Side-chain edits in a minibinder against a SpoIIAA-like protein

The target is a SpoIIAA-like protein from Phyllobacteriaceae, or possibly one domain of it: MGMADFIPAVRRIETDRPTCYAFELTGRITAADIENLYGLLEGAYELHDKIDLLIRIVDYDHAEWLDVSRKTRIDGRLHALEHVRRCAAVGEPNWTLYAKARLMTVATVDIRHFSAGEESQAWKWLNAHPVDDA

The starting design is a helical minibinder of 90 residues: MESPKEKVLIFLFDLSEYLEKYLEENPNETNEEEIIEALKKKLIELKKYYLEKVEDDKKEEFLELLKKILPKIMPKMIEVIREYLKYKRQ

The predicted pose of the binder on its target:
């Protein structure tokens, strides 16, 4: 029985820095999951003008990015350009390649990708630590 | 409404999404030049589309912003294409 069958595709990871937000994305990431993630990020932007972000991707299969409404795709990225300072993408190489392509067309967010084995380096770069191990 | 700067950013989002869709729909493509040519054709199409949507008195600003940003972004998109092809070859 796989853990992914019982875990939400988007799970927030608490951090020890109030302006550092972290999320775990597991398996097949639906358009609804992506919309939920953007909603959580909009909440973070309401609290802080600038945030650091870690996105951990586990057992990546596919992300339905292009099935998300155009308004959400545009607004989400415009708001991220305004409010995200650093973004660490942690996960398998194909995810990081696609994330790099989507995020590097505009150079205002410092985006780095890390393999799953390099996650400690991602946390060090963000000067933050996860506080929940569940 | 959307400023010329915002329209340029949305232009770039659409271009990057086109590249993603192209690679997903053409998984056997190994020719870097074919991918770049497709990207350039889409760029021309998007430029025409967004220029038609910009108010007449802001078209010059839109074009000037594009002229400024494209030399910075296109090399990065080409780098992404090369990394993708390297990954596909393993």
């Amino acid at each position: 029985m796989g853990m992914a069958d019982f875990i939400p595709a988007v799970r927030r990871i608490e951090t020890d820095r109030p302006t550092c937000y972290a999320f775990e994305l597991t398996g097949r990431i639906t358009a609804a999951d992506i919309e939920n993630l953007y909603g959580l990020l909009e909440g973070a932007y309401e609290l802080h003008d600038k945030i650091d972000l870690l996105i951990r991707i586990v057992d990546y299969d596919h992300a339905e990015w292009l099935d998300v409404s155009r308004k959400t795709r545009i607004d989400g990225r415009l708001h991220a350009l305004e409010h995200v300072r650093r973004c660490a993408a942690v996960g398998e190489p194909n995810w990081t390649l696609y994330a790099k392509a989507r995020l590097m067309t505009v150079a205002t967010v410092d985006i780095r990708h890390f393999s799953a084995g390099e996650e400690s380096q991602a946390w060090k770069w963000l000067n933050a630590h996860p506080v929940d191990d569940a | 409404m959307e400023s010329p700067k915002e329209k340029v950013l949305i232009f770039l989002f659409d271009l990057s999404e086109y590249l993603e869709k192209y690679l997903e729909e053409n998984p056997n493509e190994t020719n870097e030049e074919e991918i770049i040519e497709a990207l350039k054709k889409k760029l021309i199409e998007l430029k025409k589309y967004y220029l038609e949507k910009v108010e007449d008195d802001k078209k010059e600003e839109f074009l000037e912003l594009l002229k400024k940003i494209l030399p910075k972004i296109m090399p990065k998109m080409i780098e992404v294409i090369r990394e993708y092809l390297k990954y596909k070859r393993q």

The site is mostly helical, with arginines set beside hydrophobic side chains. The binder's first helix lays L9, I10 and F13 against a patch formed by the target's I74, R77, L78 and L81, while its D14, E17 and E20 pair with the target's R70, R73, R77 and R102. The binder's second helix contributes Y50, and its third runs along the target from P93 to T105.

All structures and binding changes here are computed for each variant, and none is measured. Each step edits the baseline, meaning the best design so far.

If F13Y, E17Q and E79I are made together, the binder is predicted to bind the target far worse. In the baseline, the binder's F13 sits in the hydrophobic patch, E17 pairs with the target's R73 and R77, and E79 pairs with its K100. The variant cannot be placed reliably on the target. It adds a hydroxyl to a greasy contact and removes negative charge opposite basic residues, but the edits' separate effects are unresolved.

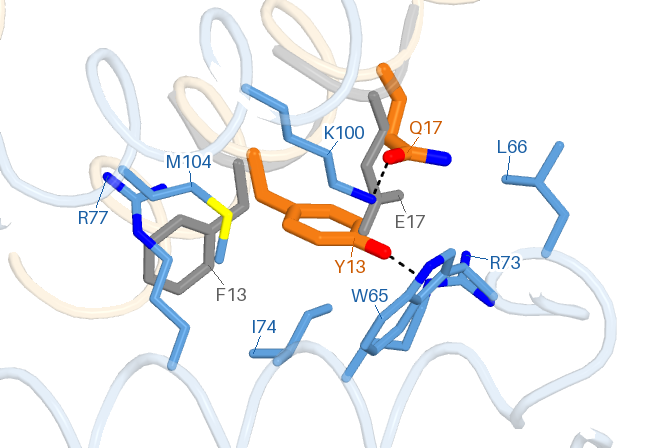
F13Y and E17Q near the target's W65, R73, I74 and R77, with old side chains in gray, new ones in orange and target residues in blue. These views use one predicted model apiece and draw its polar contacts as dashes; the discussion ignores those that don't recur across predictions.

Binding is next examined for F13Y alone, and the computed result is a loss. Phenylalanine lies against the target's R77, L78 and L81. Tyrosine leaves the leucines, lies along R73, I74 and R77, and hydrogen-bonds to R73. The binder's S16 gains a hydrogen bond to R77, but its E17 loses the salt bridge there. The new polar contacts apparently do not repay what they displace.

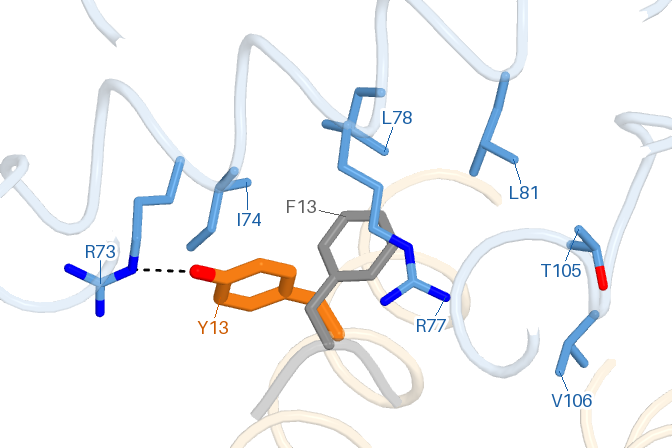
F13Y with the target's R73, I74, R77, L78 and L81.

Provided I10L is present, the binder's hold is expected to loosen. Either side chain touches the target's I74, but with leucine the binder's F13 moves toward I74 and away from L78 and L81. Moving a branch point by one carbon seems enough to unseat the ring one helical turn away.

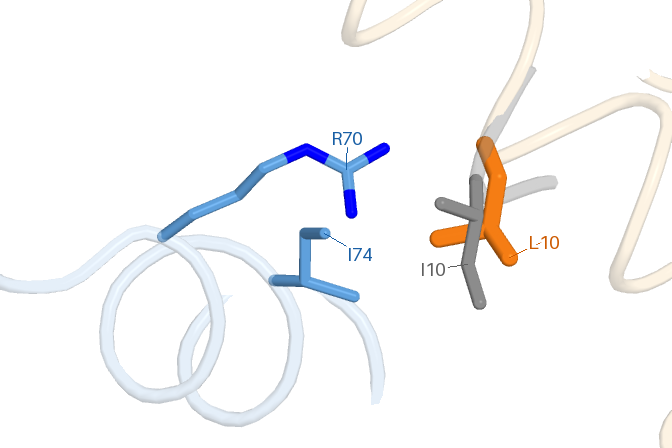
I10L beside the target's R70 and I74.

Here is what I73L does in the model: it raises affinity. Leucine, on the binder's third helix, rests against the target's T105 just as isoleucine does, and the binder's E83 gains a contact with the target's L97. Leucine generally suits a helix better and may help this one settle, though the contacts say little about the cause. I73L enters the baseline.

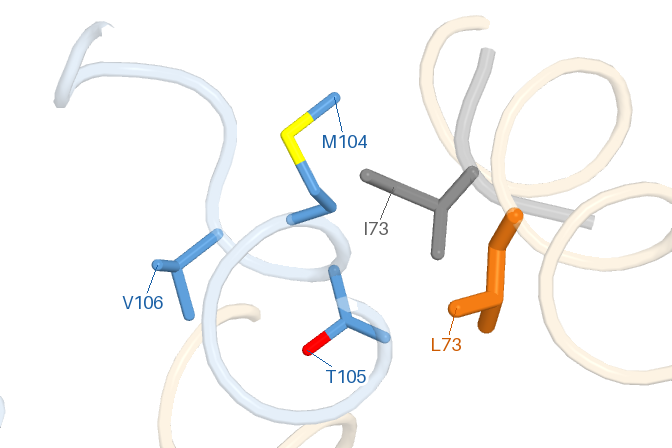
I73L beside the target's M104, T105 and V106.

With L9V, E20R and E83F in place, the predicted engagement is far worse than the baseline's. The binder's L9 ordinarily meets the target's L78 and L81, E20 pairs with R102 and touches Y98, and E83 touches L97. No dependable complex emerges for the variant. A shortened hydrophobic side chain, a reversed charge and a bulky new ring are all possible causes.

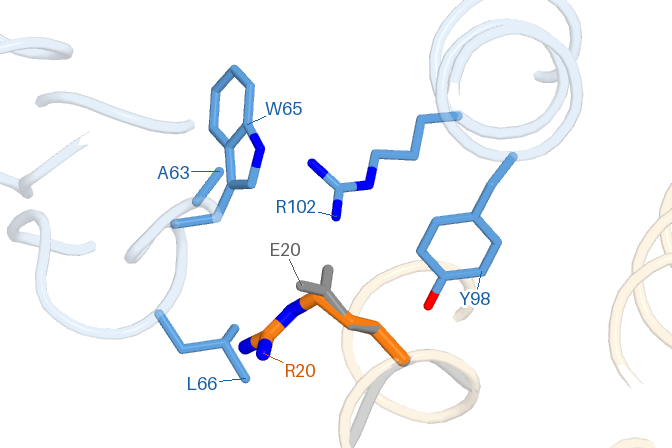
E20R laid onto the earlier design's pose, with the target's W65, L66, Y98 and R102.

If I69G is made, the binder is expected to bind worse. Neither residue at this third-helix position keeps a lasting contact with the target, and the only contact lost is between the binder's E20 and the target's Y98. The interface offers little explanation, but glycine tends to destabilize helices, so the cost may lie in the binder's own fold.

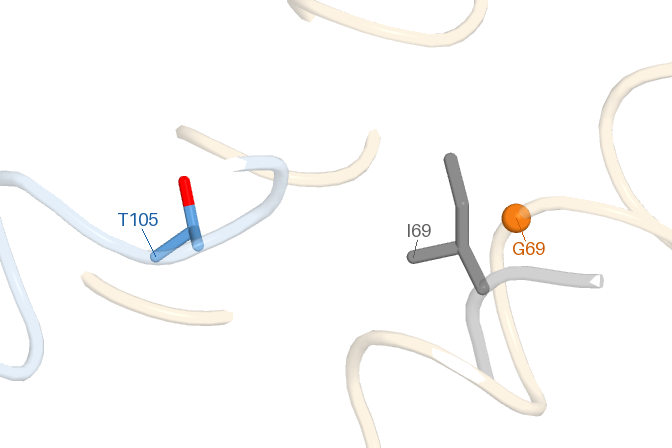
I69G near the target's T105.

For the E20V variant, the calculation gives rough parity with the baseline. Valine gives up the salt bridge to the target's R102 but stays in touch with both R102 and Y98, while the binder's E17 loses contact with the target's L66. Compact nonpolar contact may stand in for the ion pair here. The baseline keeps E20.

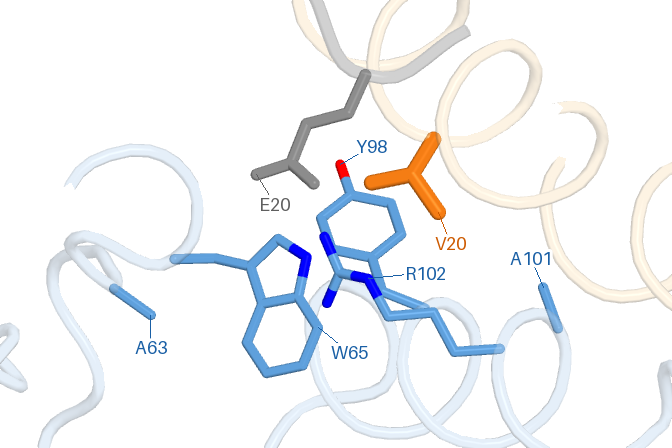
E20V among the target's W65, Y98, A101 and R102.

Provided S16W, K76Y and Y87S are present together, the predicted hold stays about the same. The binder's S16 only grazes the target's R102, whereas tryptophan reaches L103. Position 76 exchanges the target's M104 for V106, and position 87 lets go of N94. The binder also sits differently, so gains and losses may cancel. None of these edits is kept.

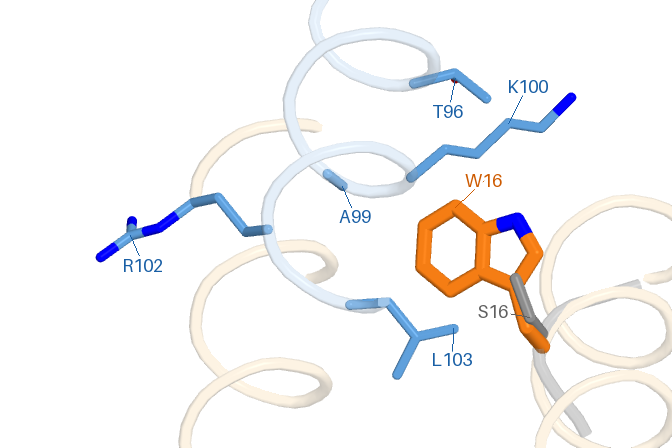
S16W with the target's A99, K100, R102 and L103.

Here is what I10L, L12Q and E17L do together: they sharply lower the computed affinity. In the baseline, the binder's I10 touches the target's I74, L12 touches T105, and E17 pairs with R73 and R77. The variant finds no trustworthy placement. I10L is unfavorable by itself in the starting design, and making position 12 polar while removing the acid at 17 plausibly adds to the damage.

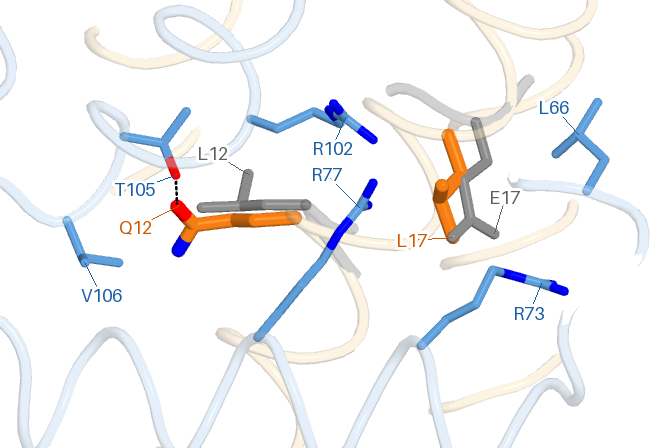
E17L and L12Q with the target's L66, R73, R77, T105 and V106.

With E24D in place, the target is predicted to be engaged about as well as before. The binder's E24 merely brushes the target's H62 and L66, and the shorter aspartate makes no persistent contact. The charge is preserved and there is little to lose at this edge of the site. The edit is not carried forward.

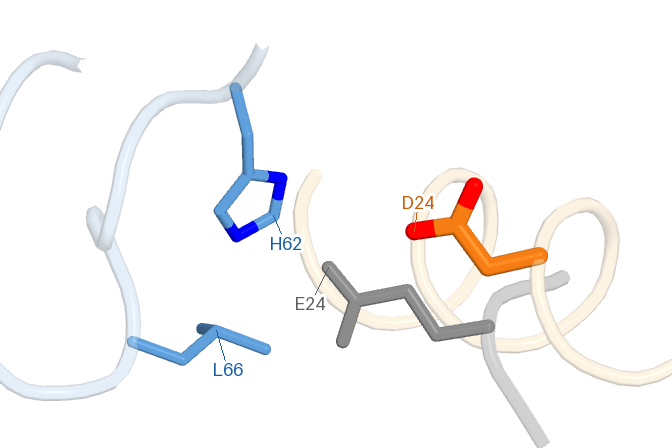
E24D near the target's H62 and L66.

If D14M is made, the modelled binding is far worse. The binder's D14 forms a salt bridge with the target's R70, and with methionine there the complex has no reliable arrangement. A neutral side chain cannot balance the arginine's charge. Since the edit stands alone, it suggests that this ion pair helps locate the first helix.

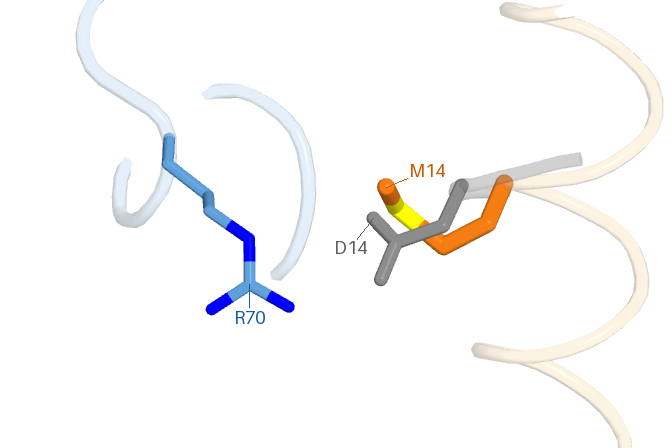
D14M opposite the target's R70.

Binding is examined for E20R on its own, and the prediction is a large loss. Glutamate pairs with the target's R102 and touches Y98, whereas the arginine variant has no well-defined binding mode. Valine is tolerated here, so the likely trouble is a long, positive side chain facing R102, more than the missing salt bridge. This edit alone could account for the earlier loss with L9V and E83F.

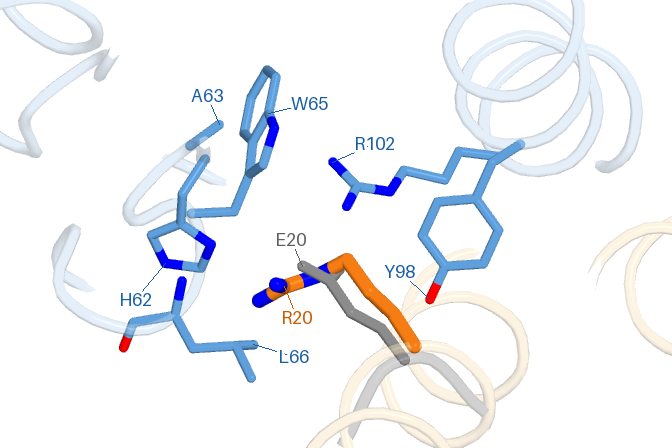
E20R laid onto the earlier design's pose, near the target's H62, W65, Y98 and R102.

Provided E24K is present, the hold is predicted to loosen. Lysine leaves the neighborhood of the target's H62 and L66 and meets T96 as the binder repositions. The binder's E20 switches from the target's R102 to K100, E79 takes up R102, and contacts with Y98 and L97 disappear. Since aspartate is tolerated here, added positive charge near a basic surface is a reasonable suspect.

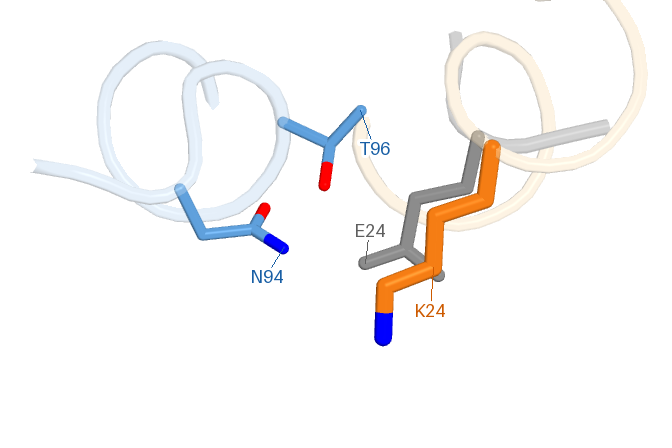
E24K with the target's N94 and T96, the old binder laid onto the new pose.

Here is what F13L does: it greatly lowers the predicted affinity. Leucine still meets the target's R77 and L78 but trades L81 for M104. The binder moves, and its E20 loses R102 while E79 gains it. Tyrosine also loses L81, so this patch seems to need a full aromatic ring without a polar tip.

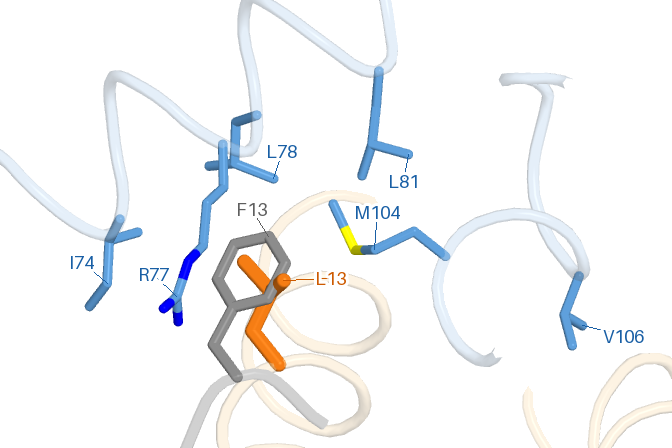
F13L among the target's I74, R77, L78, L81 and M104.

With E20L in place, the target is engaged worse in the model. Leucine loses the glutamate's contacts with the target's Y98 and R102 and forms no stable replacement. Valine keeps both neighbors, so hydrophobicity alone is evidently insufficient, and the side chain's shape probably decides whether it can make up for the salt bridge.

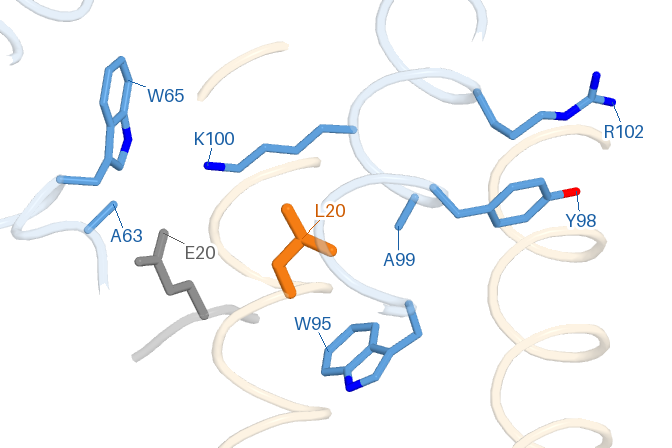
E20L with the target's W65, Y98, K100 and R102.

If E17D is made, the binder is predicted to bind far better. Aspartate keeps the salt bridges to the target's R73 and R77, gives up L66, and both touches and hydrogen-bonds to W65. The binder reseats itself: its E20 leaves Y98 and R102 for W65 and K100, and its L23 reaches W95. Repositioning also accompanies the losses with E24K and F13L, so movement is no benefit in itself. More likely, the shorter acid draws the helix into a closer fit with the tryptophans while preserving its ion pairs. E17D joins the baseline.

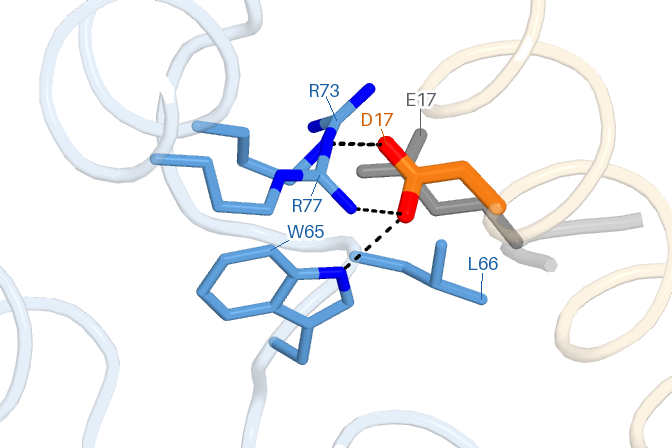
E17D with the target's W65, L66, R73 and R77.

For Y84K, the computed binding is about level with the new baseline. The binder's tyrosine lies against the target's W95, while lysine makes no sustained contact, and the binder's M77 also loses the target's L103. These third-helix contacts appear dispensable. The baseline retains Y84.

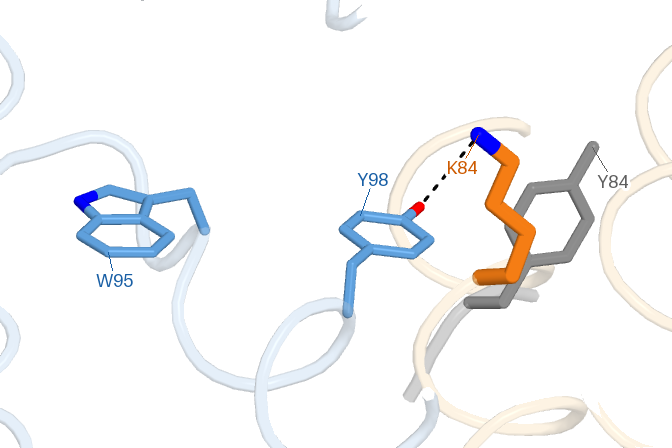
Y84K beside the target's W95 and Y98.

Provided E2Y, K21R and Y50H are present together, the hold is expected to tighten. The binder's E2, in the loop before the first helix, makes no regular contact, but tyrosine covers the target's I74 and L78 and hydrogen-bonds to D75. R21 touches the target's L66 as lysine does, and H50 only skims R70, to which Y50 hydrogen-bonds. The binder's E6 also gains L78, and its E20 gains T96. Wider coverage of the hydrophobic patch is an appealing explanation, but no variant separates the edits. All three are kept.

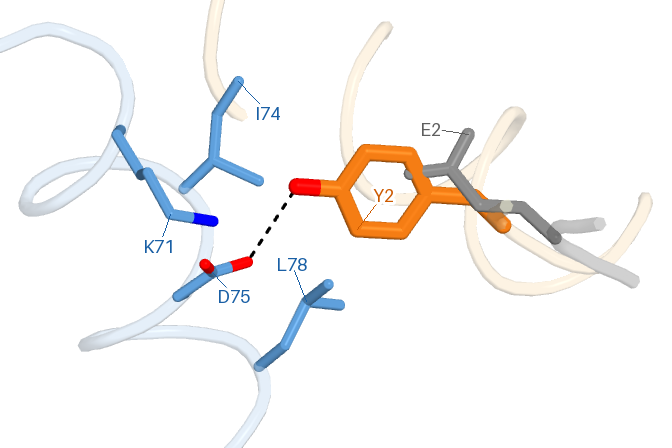
E2Y with the target's K71, I74, D75 and L78.

The best design overall carries E2Y, E17D, K21R, Y50H and I73L. Its interface is modelled with confidence, and it is predicted to bind far better than the start.

Its sequence is: MYSPKEKVLIFLFDLSDYLERYLEENPNETNEEEIIEALKKKLIELKKYHLEKVEDDKKEEFLELLKKILPKLMPKMIEVIREYLKYKRQ

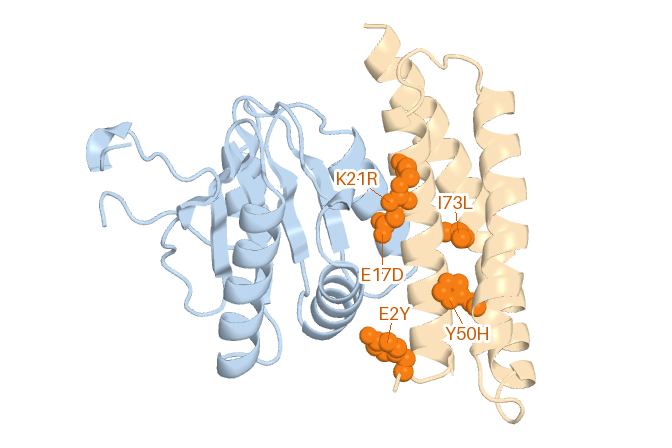
The whole final complex, with the target in pale blue, the binder in pale orange and side chains that differ from the start as orange spheres.

For this target, the predictions favor an interface carried by the binder's first helix. Its hydrophobic part is L9, I10 and F13 against the target's I74, L78 and L81, with phenylalanine preferred to tyrosine or leucine at 13, and isoleucine to leucine at 10. Its charged part is an acid at 14 for the target's R70 and a short acid at 17 for R73, R77 and W65. Glutamate at 20 meets the target's K100 in the final arrangement, and tyrosine at 2 extends the hydrophobic contact, although its own contribution is untested.

The binder's third helix adds support, with E79 and E83 facing the target's R102, and I69, M77 and V80 making nonpolar contacts. The predictions favor leucine at 73 and tolerate lysine at 84. They disfavor glycine at 69, leucine at 20, removal of the acid at 14, and positive charge at 20 or 24, on a helix that faces a target rich in arginine.